# Redesigning a nanobody against a bacterial copper-binding protein

The target is a copper-binding protein from *Azospira inquinata*, or possibly one domain of it.

Target sequence: MSPIPIAGQGTVPAESEAPAIPALIRKVDIAKARVMLTHAPVPSLHMSAMTMYFPVKDPAQLQGLKPGMKVQVVFSEREGRVEVAGIRAEE

Starting nanobody: QVQLVESGGGLVQPGRSLRLSCAASGYNFRLFTIAWYRQAPGKQRELVASISVRGSTDYADSVKGRFTISRDNGKNTVYLQMNSLKPEDTAVYYCNVEYSIYWGQGTQVTVSS

The site spans target Leu45 to Phe54, a methionine-rich stretch running from helix through loop into strand, and a turn from target Glu77 to Val82. Numbering is sequential along each chain and follows no antibody scheme. All structures and binding changes here are computed from predicted interfaces, not measured. Each mutant is built on and compared with the current lead, initially the starting nanobody.

## 1. Phe29Ile

Binder Phe29, in CDR1, has no steady contact with the target. With isoleucine there, predicted affinity is lower. The mutant cannot be placed confidently, perhaps because the ring supports the loop that presents its neighbours.

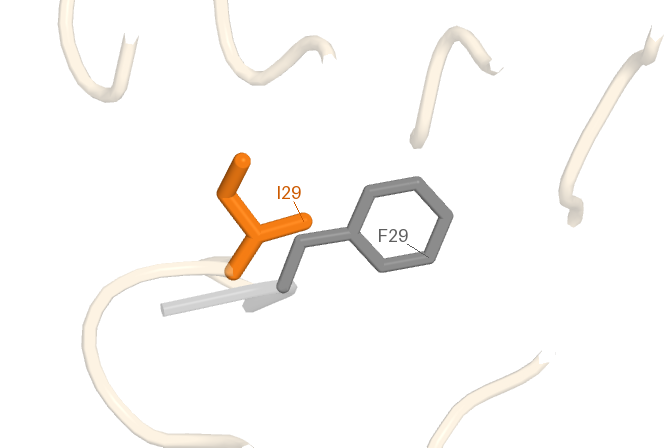
Phe29Ile, with the old side chain gray and the new one orange; target residues, blue in close-ups, are too distant to draw. In every panel, a dashed line is a polar contact in that particular model; some don't hold up in repeat predictions, and the text doesn't count them.

## 2. Gly26Met/Asn28Val/Val97Met

In CDR1, Gly26 hydrogen-bonds to the backbone of target Ser48, and Asn28 to that of target Leu45 while touching His46. CDR3 Val97 grazes target Met52. The mutant is predicted to bind more weakly. No reliable pose emerges. Losing glycine's flexibility or asparagine's amide could matter, but the effects cannot be separated.

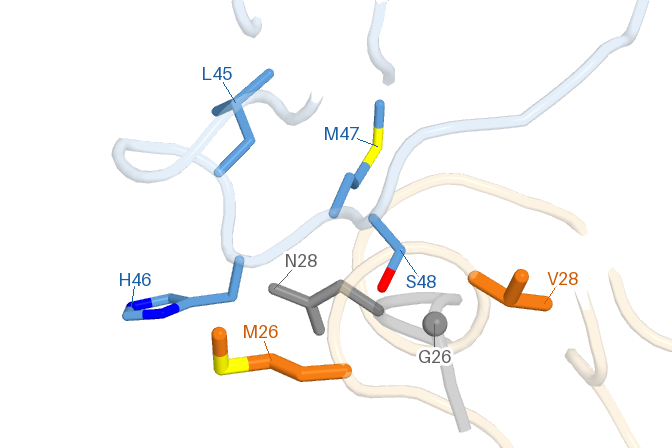
Gly26Met/Asn28Val laid onto the earlier pose, beside target Leu45, His46, Met47 and Ser48.

## 3. Ile34Thr

Ile34, at the end of CDR1, makes no lasting target contact. The smaller, more polar threonine is expected to enhance affinity, and this mutant becomes the current lead. Thr34 has no steady contact either, but the pose shifts: binder Gly26 gains another hydrogen bond to target Ser48, binder Phe32 meets target Met50, and binder Arg54 bonds to the backbone of target Glu79. The benefit is probably indirect, through how the loops sit.

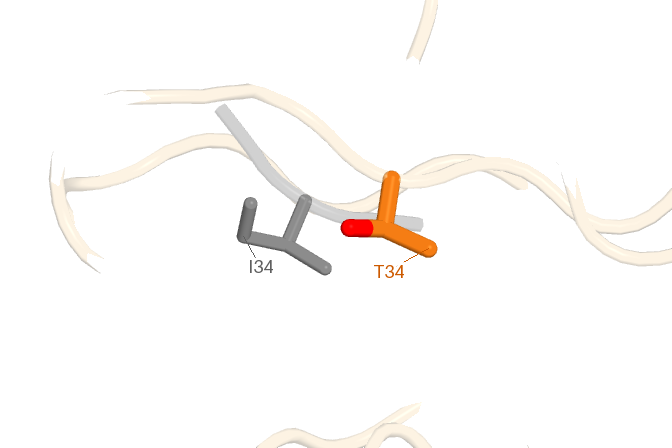
Ile34Thr, with no target residue near enough to draw.

## 4. Val53Trp

CDR2 Val53 only brushes target Gly80. Predicted binding is weaker with tryptophan. The indole rests against Gly80 and binder Tyr99 gains packing with target Tyr53, but binder Arg54 loses its bond to target Glu79. The bulky ring may fit awkwardly beside this turn.

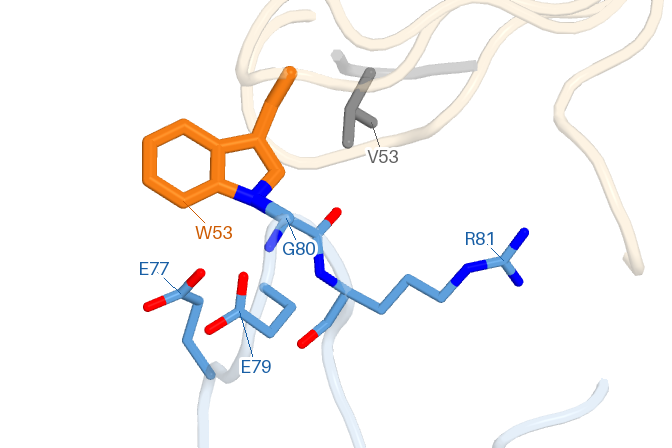
Val53Trp beside target Glu77, Glu79, Gly80 and Arg81.

## 5. Asn28Arg

CDR1 Asn28 hydrogen-bonds to the backbone of target Leu45. Arginine is expected to reduce affinity. It lies along target Leu45 and His46 and forms a salt bridge with target Glu77. That acid already pairs with binder Arg30, so a second long, flexible cation may add too little to repay the cost of ordering it.

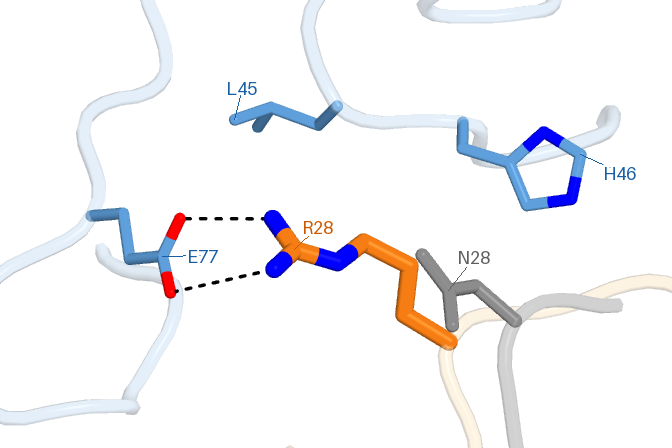
Asn28Arg with target Leu45, His46 and Glu77.

## 6. Tyr27Asn/Arg30His/Ser100Arg

In CDR1, Tyr27 lies against target Met50 and Arg30 pairs with target Glu77, while CDR3 Ser100 touches target Met52. Predicted affinity is far lower for this mutant, and its placement is uncertain. Removing an aromatic contact, shortening a salt-bridge partner and putting a charge beside methionine could each contribute.

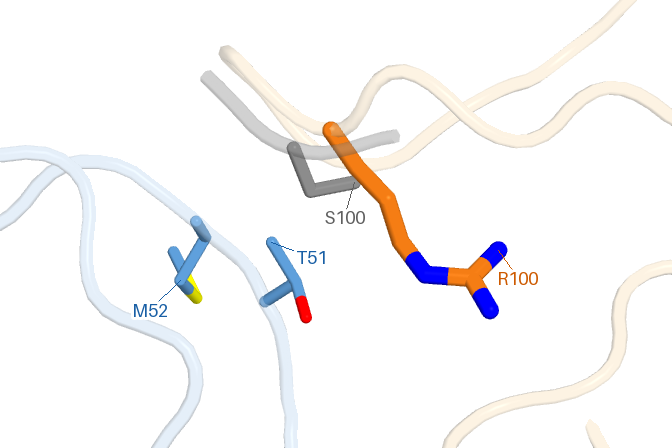
Ser100Arg laid onto the earlier pose, near target Thr51 and Met52.

## 7. Tyr99Gly

CDR3 Tyr99 shares a backbone hydrogen bond with target Tyr53. The glycine mutant is predicted to bind more tightly and becomes the current lead, retaining Thr34. The bond survives without the ring. The contacts do not explain the gain, though glycine may let the backbone meet the target strand with less strain.

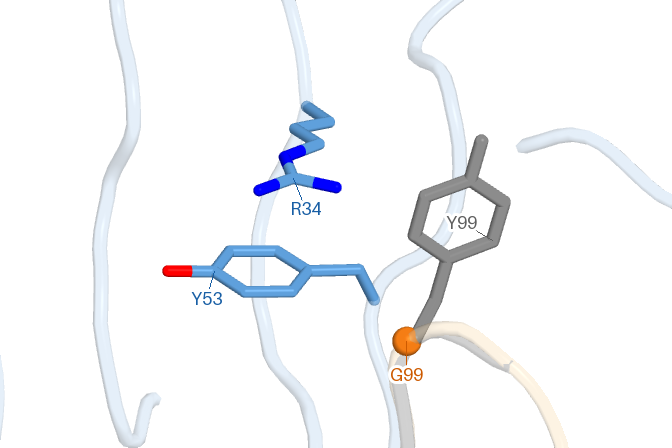
Tyr99Gly near target Arg34 and Tyr53.

## 8. Val53Trp

With Gly99 in place, binder Val53 still just reaches target Gly80. Tryptophan again gives lower predicted affinity. It bonds to the backbone of target Glu79 and covers Gly80 and Arg81. Binder Gly26 gains a backbone bond with target Ser48 and binder Leu31 reaches Gly80, but binder Phe32 leaves target Met50. These contacts do not readily explain the decline.

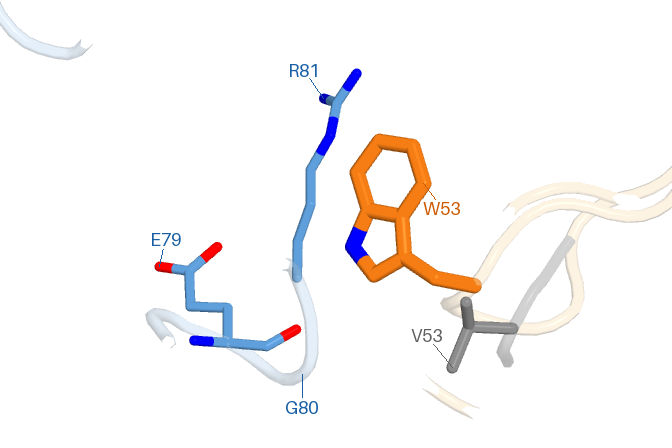
Val53Trp beside target Glu79, Gly80 and Arg81.

## 9. Asn28Pro/Val53Thr/Ile101Val

Binder Asn28 bonds to target Leu45, binder Val53 skims target Gly80, and CDR3 Ile101 meets target Thr51 through packing and a backbone hydrogen bond. Predicted binding is stronger, and all three replacements enter the current lead.

Pro28 rests on target Met47, Thr53 hydrogen-bonds to the Gly80 backbone, and Val101 keeps both Thr51 contacts. Proline may stiffen CDR1 while threonine supplies a compact polar partner for the turn, but no replacement can be credited alone. Contacts of binder Gly26, Leu31 and Phe32 change as in mutant 8, so they alone are unlikely to explain the gain.

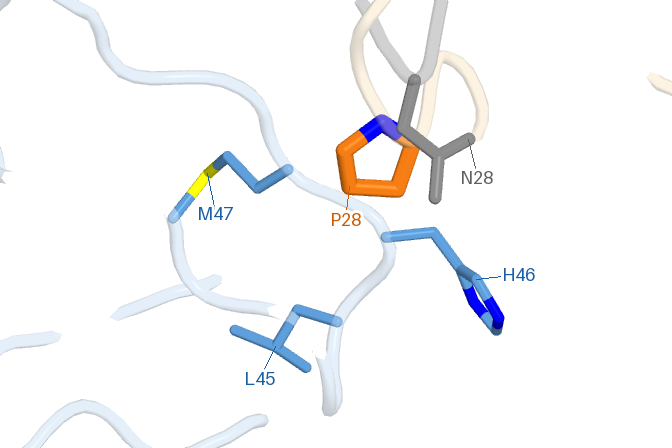
Asn28Pro with target Leu45, His46 and Met47.

## 10. Pro28Arg/Thr53Trp/Asp58Asn

Binder Pro28 touches target Met47, binder Thr53 bonds to target Gly80, and CDR2 Asp58 has no steady partner. This mutant is predicted to bind much more weakly.

Arg28 engages target Leu45, His46 and Glu77, Trp53 covers target Glu79 to Arg81, and Asn58 stays unengaged. Binder Arg54 gains a salt bridge with Glu79. However, binder Gly26 loses its backbone pairing with target Ser48, and binder Phe32 leaves target Met47 and Val82. The new charge pairs probably cannot make up for those losses.

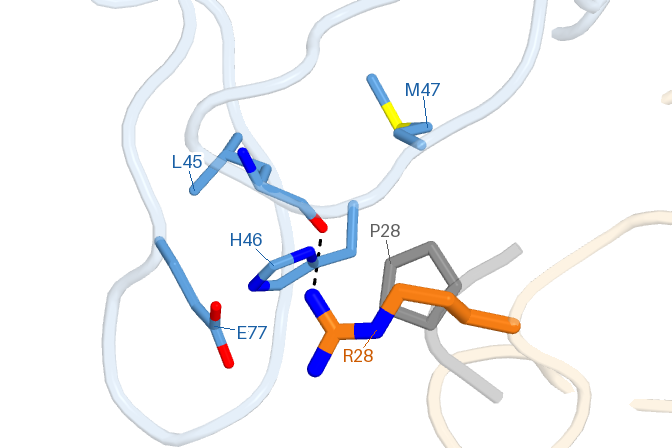
Pro28Arg with target Leu45, His46, Met47 and Glu77.

## 11. Leu31His

CDR1 Leu31 nestles against target Glu77, Gly80 and Val82. Histidine is expected to reduce affinity sharply. It keeps those neighbours and hydrogen-bonds to Glu77 and the Gly80 backbone, while binder Arg30 and Thr53 lose their respective bonds to the same partners. Binder Val97 also leaves target Met52. Histidine seems to compete for polar groups that were already satisfied.

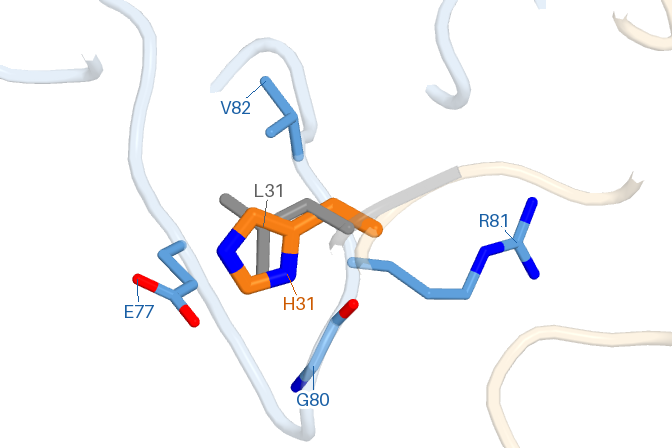
Leu31His among target Glu77, Gly80, Arg81 and Val82.

## 12. Thr53Trp

Binder Thr53 hydrogen-bonds to the backbone of target Gly80. Predicted affinity is about the same with tryptophan, and the current lead keeps threonine. The ring lies over target Gly80 and Arg81, possibly offsetting the lost bond. Given mutants 4 and 8, its effect appears to depend on the surrounding sequence.

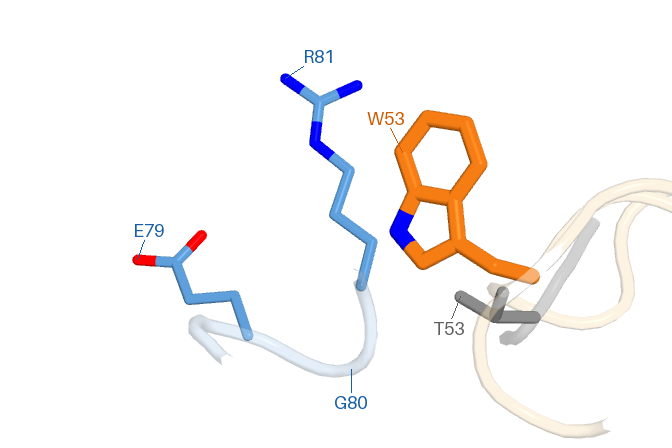
Thr53Trp beside target Glu79, Gly80 and Arg81.

## 13. Gly26Asp/Tyr27Asp/Thr53Ile

Binder Gly26 and Thr53 hydrogen-bond to target Ser48 and Gly80 respectively, and binder Tyr27 leans on target Met50. Predicted binding is far weaker after these replacements. No dependable pose is found. Adjacent carboxylates probably suit the methionine-rich surface poorly, and isoleucine lacks threonine's hydroxyl, but their shares are unknown.

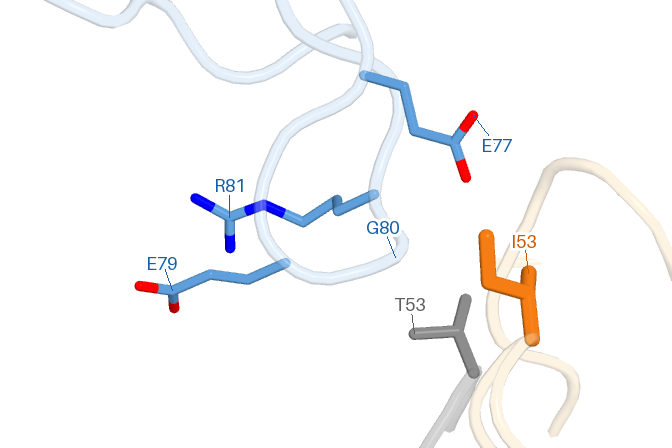
Thr53Ile near target Glu77, Glu79, Gly80 and Arg81.

## 14. Pro28Val/Phe32Trp/Thr53His

CDR1 Phe32 sits among target Met47, Met52, Phe54 and Val82. Binder Pro28 also touches Met47, and binder Thr53 bonds to target Gly80. Together the replacements are expected to reduce affinity greatly. The binding geometry is unresolved. Tryptophan may be too large for the hydrophobic patch, although either accompanying replacement could be responsible.

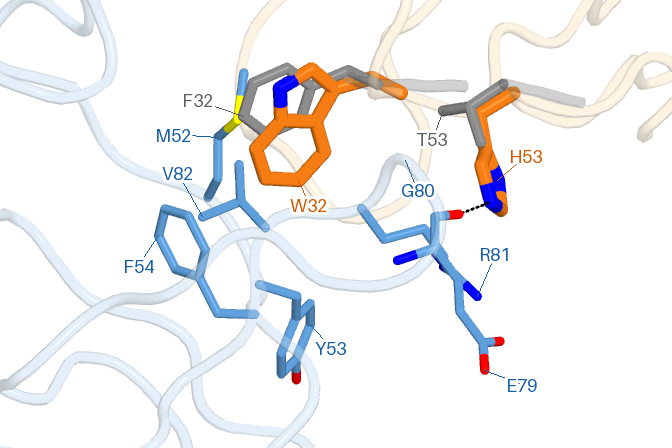
Phe32Trp/Thr53His with target Met52 to Phe54 and Glu79 to Val82.

## 15. Pro28Arg

Binder Pro28, which contacts target Met47, is now replaced alone. Predicted affinity is lower. Arg28 bonds to the backbone of target Leu45 and lies against it and His46. Binder Phe32 trades target Phe54 and Val82 for Met50, and binder Gly26 loses its backbone pairing with target Ser48. As in mutant 10, arginine seems to unsettle the rest of CDR1.

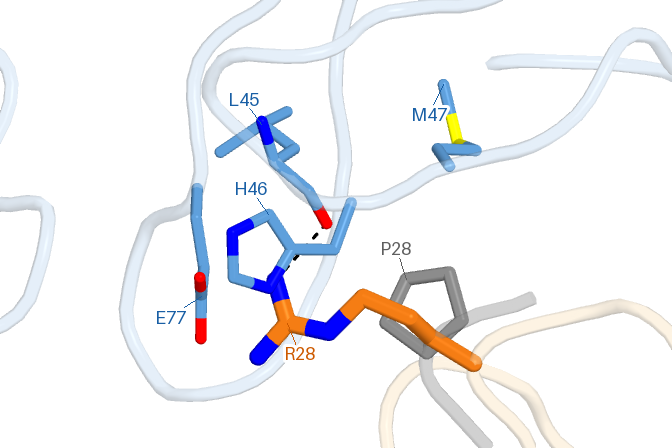
Pro28Arg near target Leu45, His46, Met47 and Glu77.

## 16. Val97Tyr

CDR3 Val97 sits against target Met52. The tyrosine mutant is predicted to bind far more weakly. Tyr97 keeps that contact and binder Glu98 gains a salt bridge with target Arg81, but binder Ser100 loses Met52 and binder Phe32 loses target Met47 and Phe54. The larger ring probably crowds its neighbours off the patch.

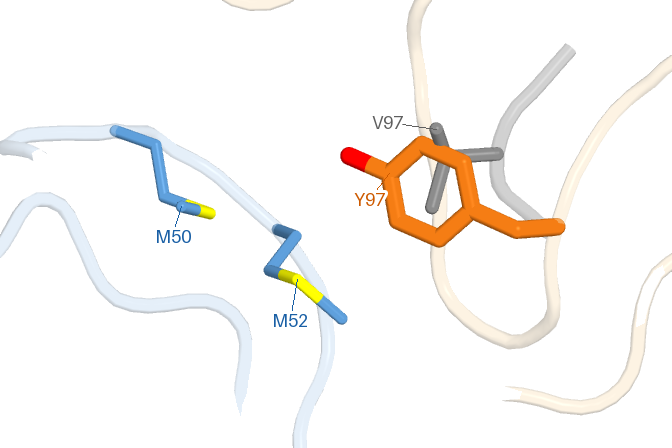
Val97Tyr beside target Met50 and Met52.

## 17. Gly99Ala

Binder Gly99 pairs with the backbone of target Tyr53. With alanine, predicted binding is weaker. That bond disappears, binder Val101 loses its bond and packing with target Thr51, and binder Tyr102 loses its packing there too. Both alanine and tyrosine trail glycine, suggesting that this backbone fits best without a side chain, although tyrosine did preserve the Tyr53 bond.

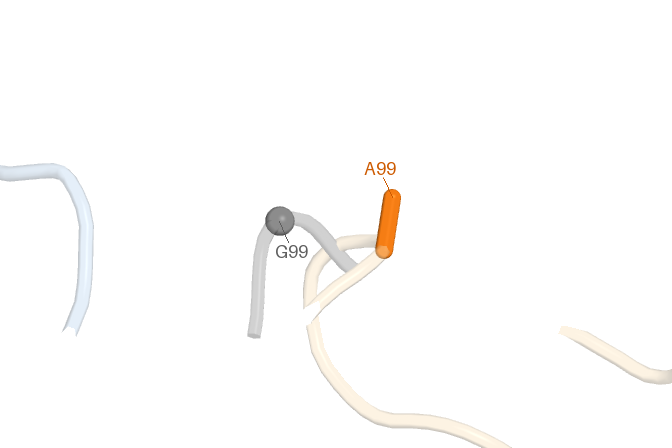
Gly99Ala, with the old binder laid onto the new pose and no target residue close enough to draw.

## The best design

Mutant 9 is the best overall, carrying Asn28Pro/Ile34Thr/Val53Thr/Tyr99Gly/Ile101Val. Its predicted affinity is far higher than the starting nanobody's, and its interface is modelled with moderate confidence.

Final sequence: QVQLVESGGGLVQPGRSLRLSCAASGYPFRLFTTAWYRQAPGKQRELVASISTRGSTDYADSVKGRFTISRDNGKNTVYLQMNSLKPEDTAVYYCNVEGSVYWGQGTQVTVSS

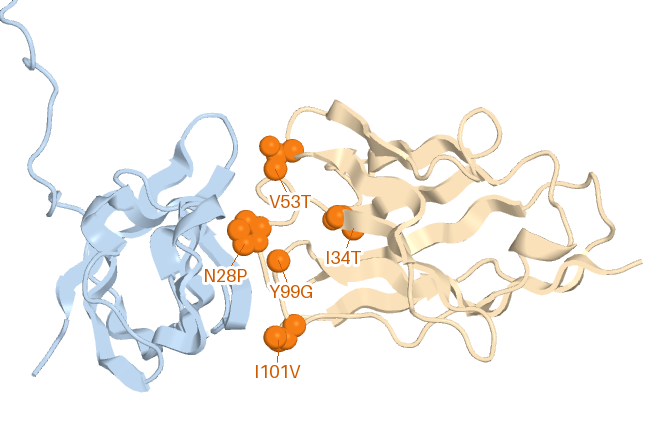
The final complex, with the target pale blue, the binder pale orange and side chains that differ from the start as orange spheres.

## What this target wants from a binder

The predictions favor a closely fitted hydrophobic centre: binder Phe32 against target Met47, Met52, Phe54 and Val82, supported by nonpolar Leu31 and compact Val97. Binder Tyr27 and Tyr102 cover target Met50.

Around it, they favor backbone hydrogen bonds from binder Gly26, Gly99 and Val101 to target Ser48, Tyr53 and Thr51 respectively. At the turn, binder Arg30 pairs with target Glu77, while binder Thr53 and Arg54 bond to the target backbone. Threonine at binder position 34 and glycine at 99 each help alone, whereas Pro28, Thr53 and Val101 show a gain only as a group.

In the binder, the predictions argue against arginine at 28, isoleucine at 29, histidine at 31 and tyrosine at 97, and tryptophan at 53 is neutral at best. They do not favor adding a salt bridge at the expense of the central packing.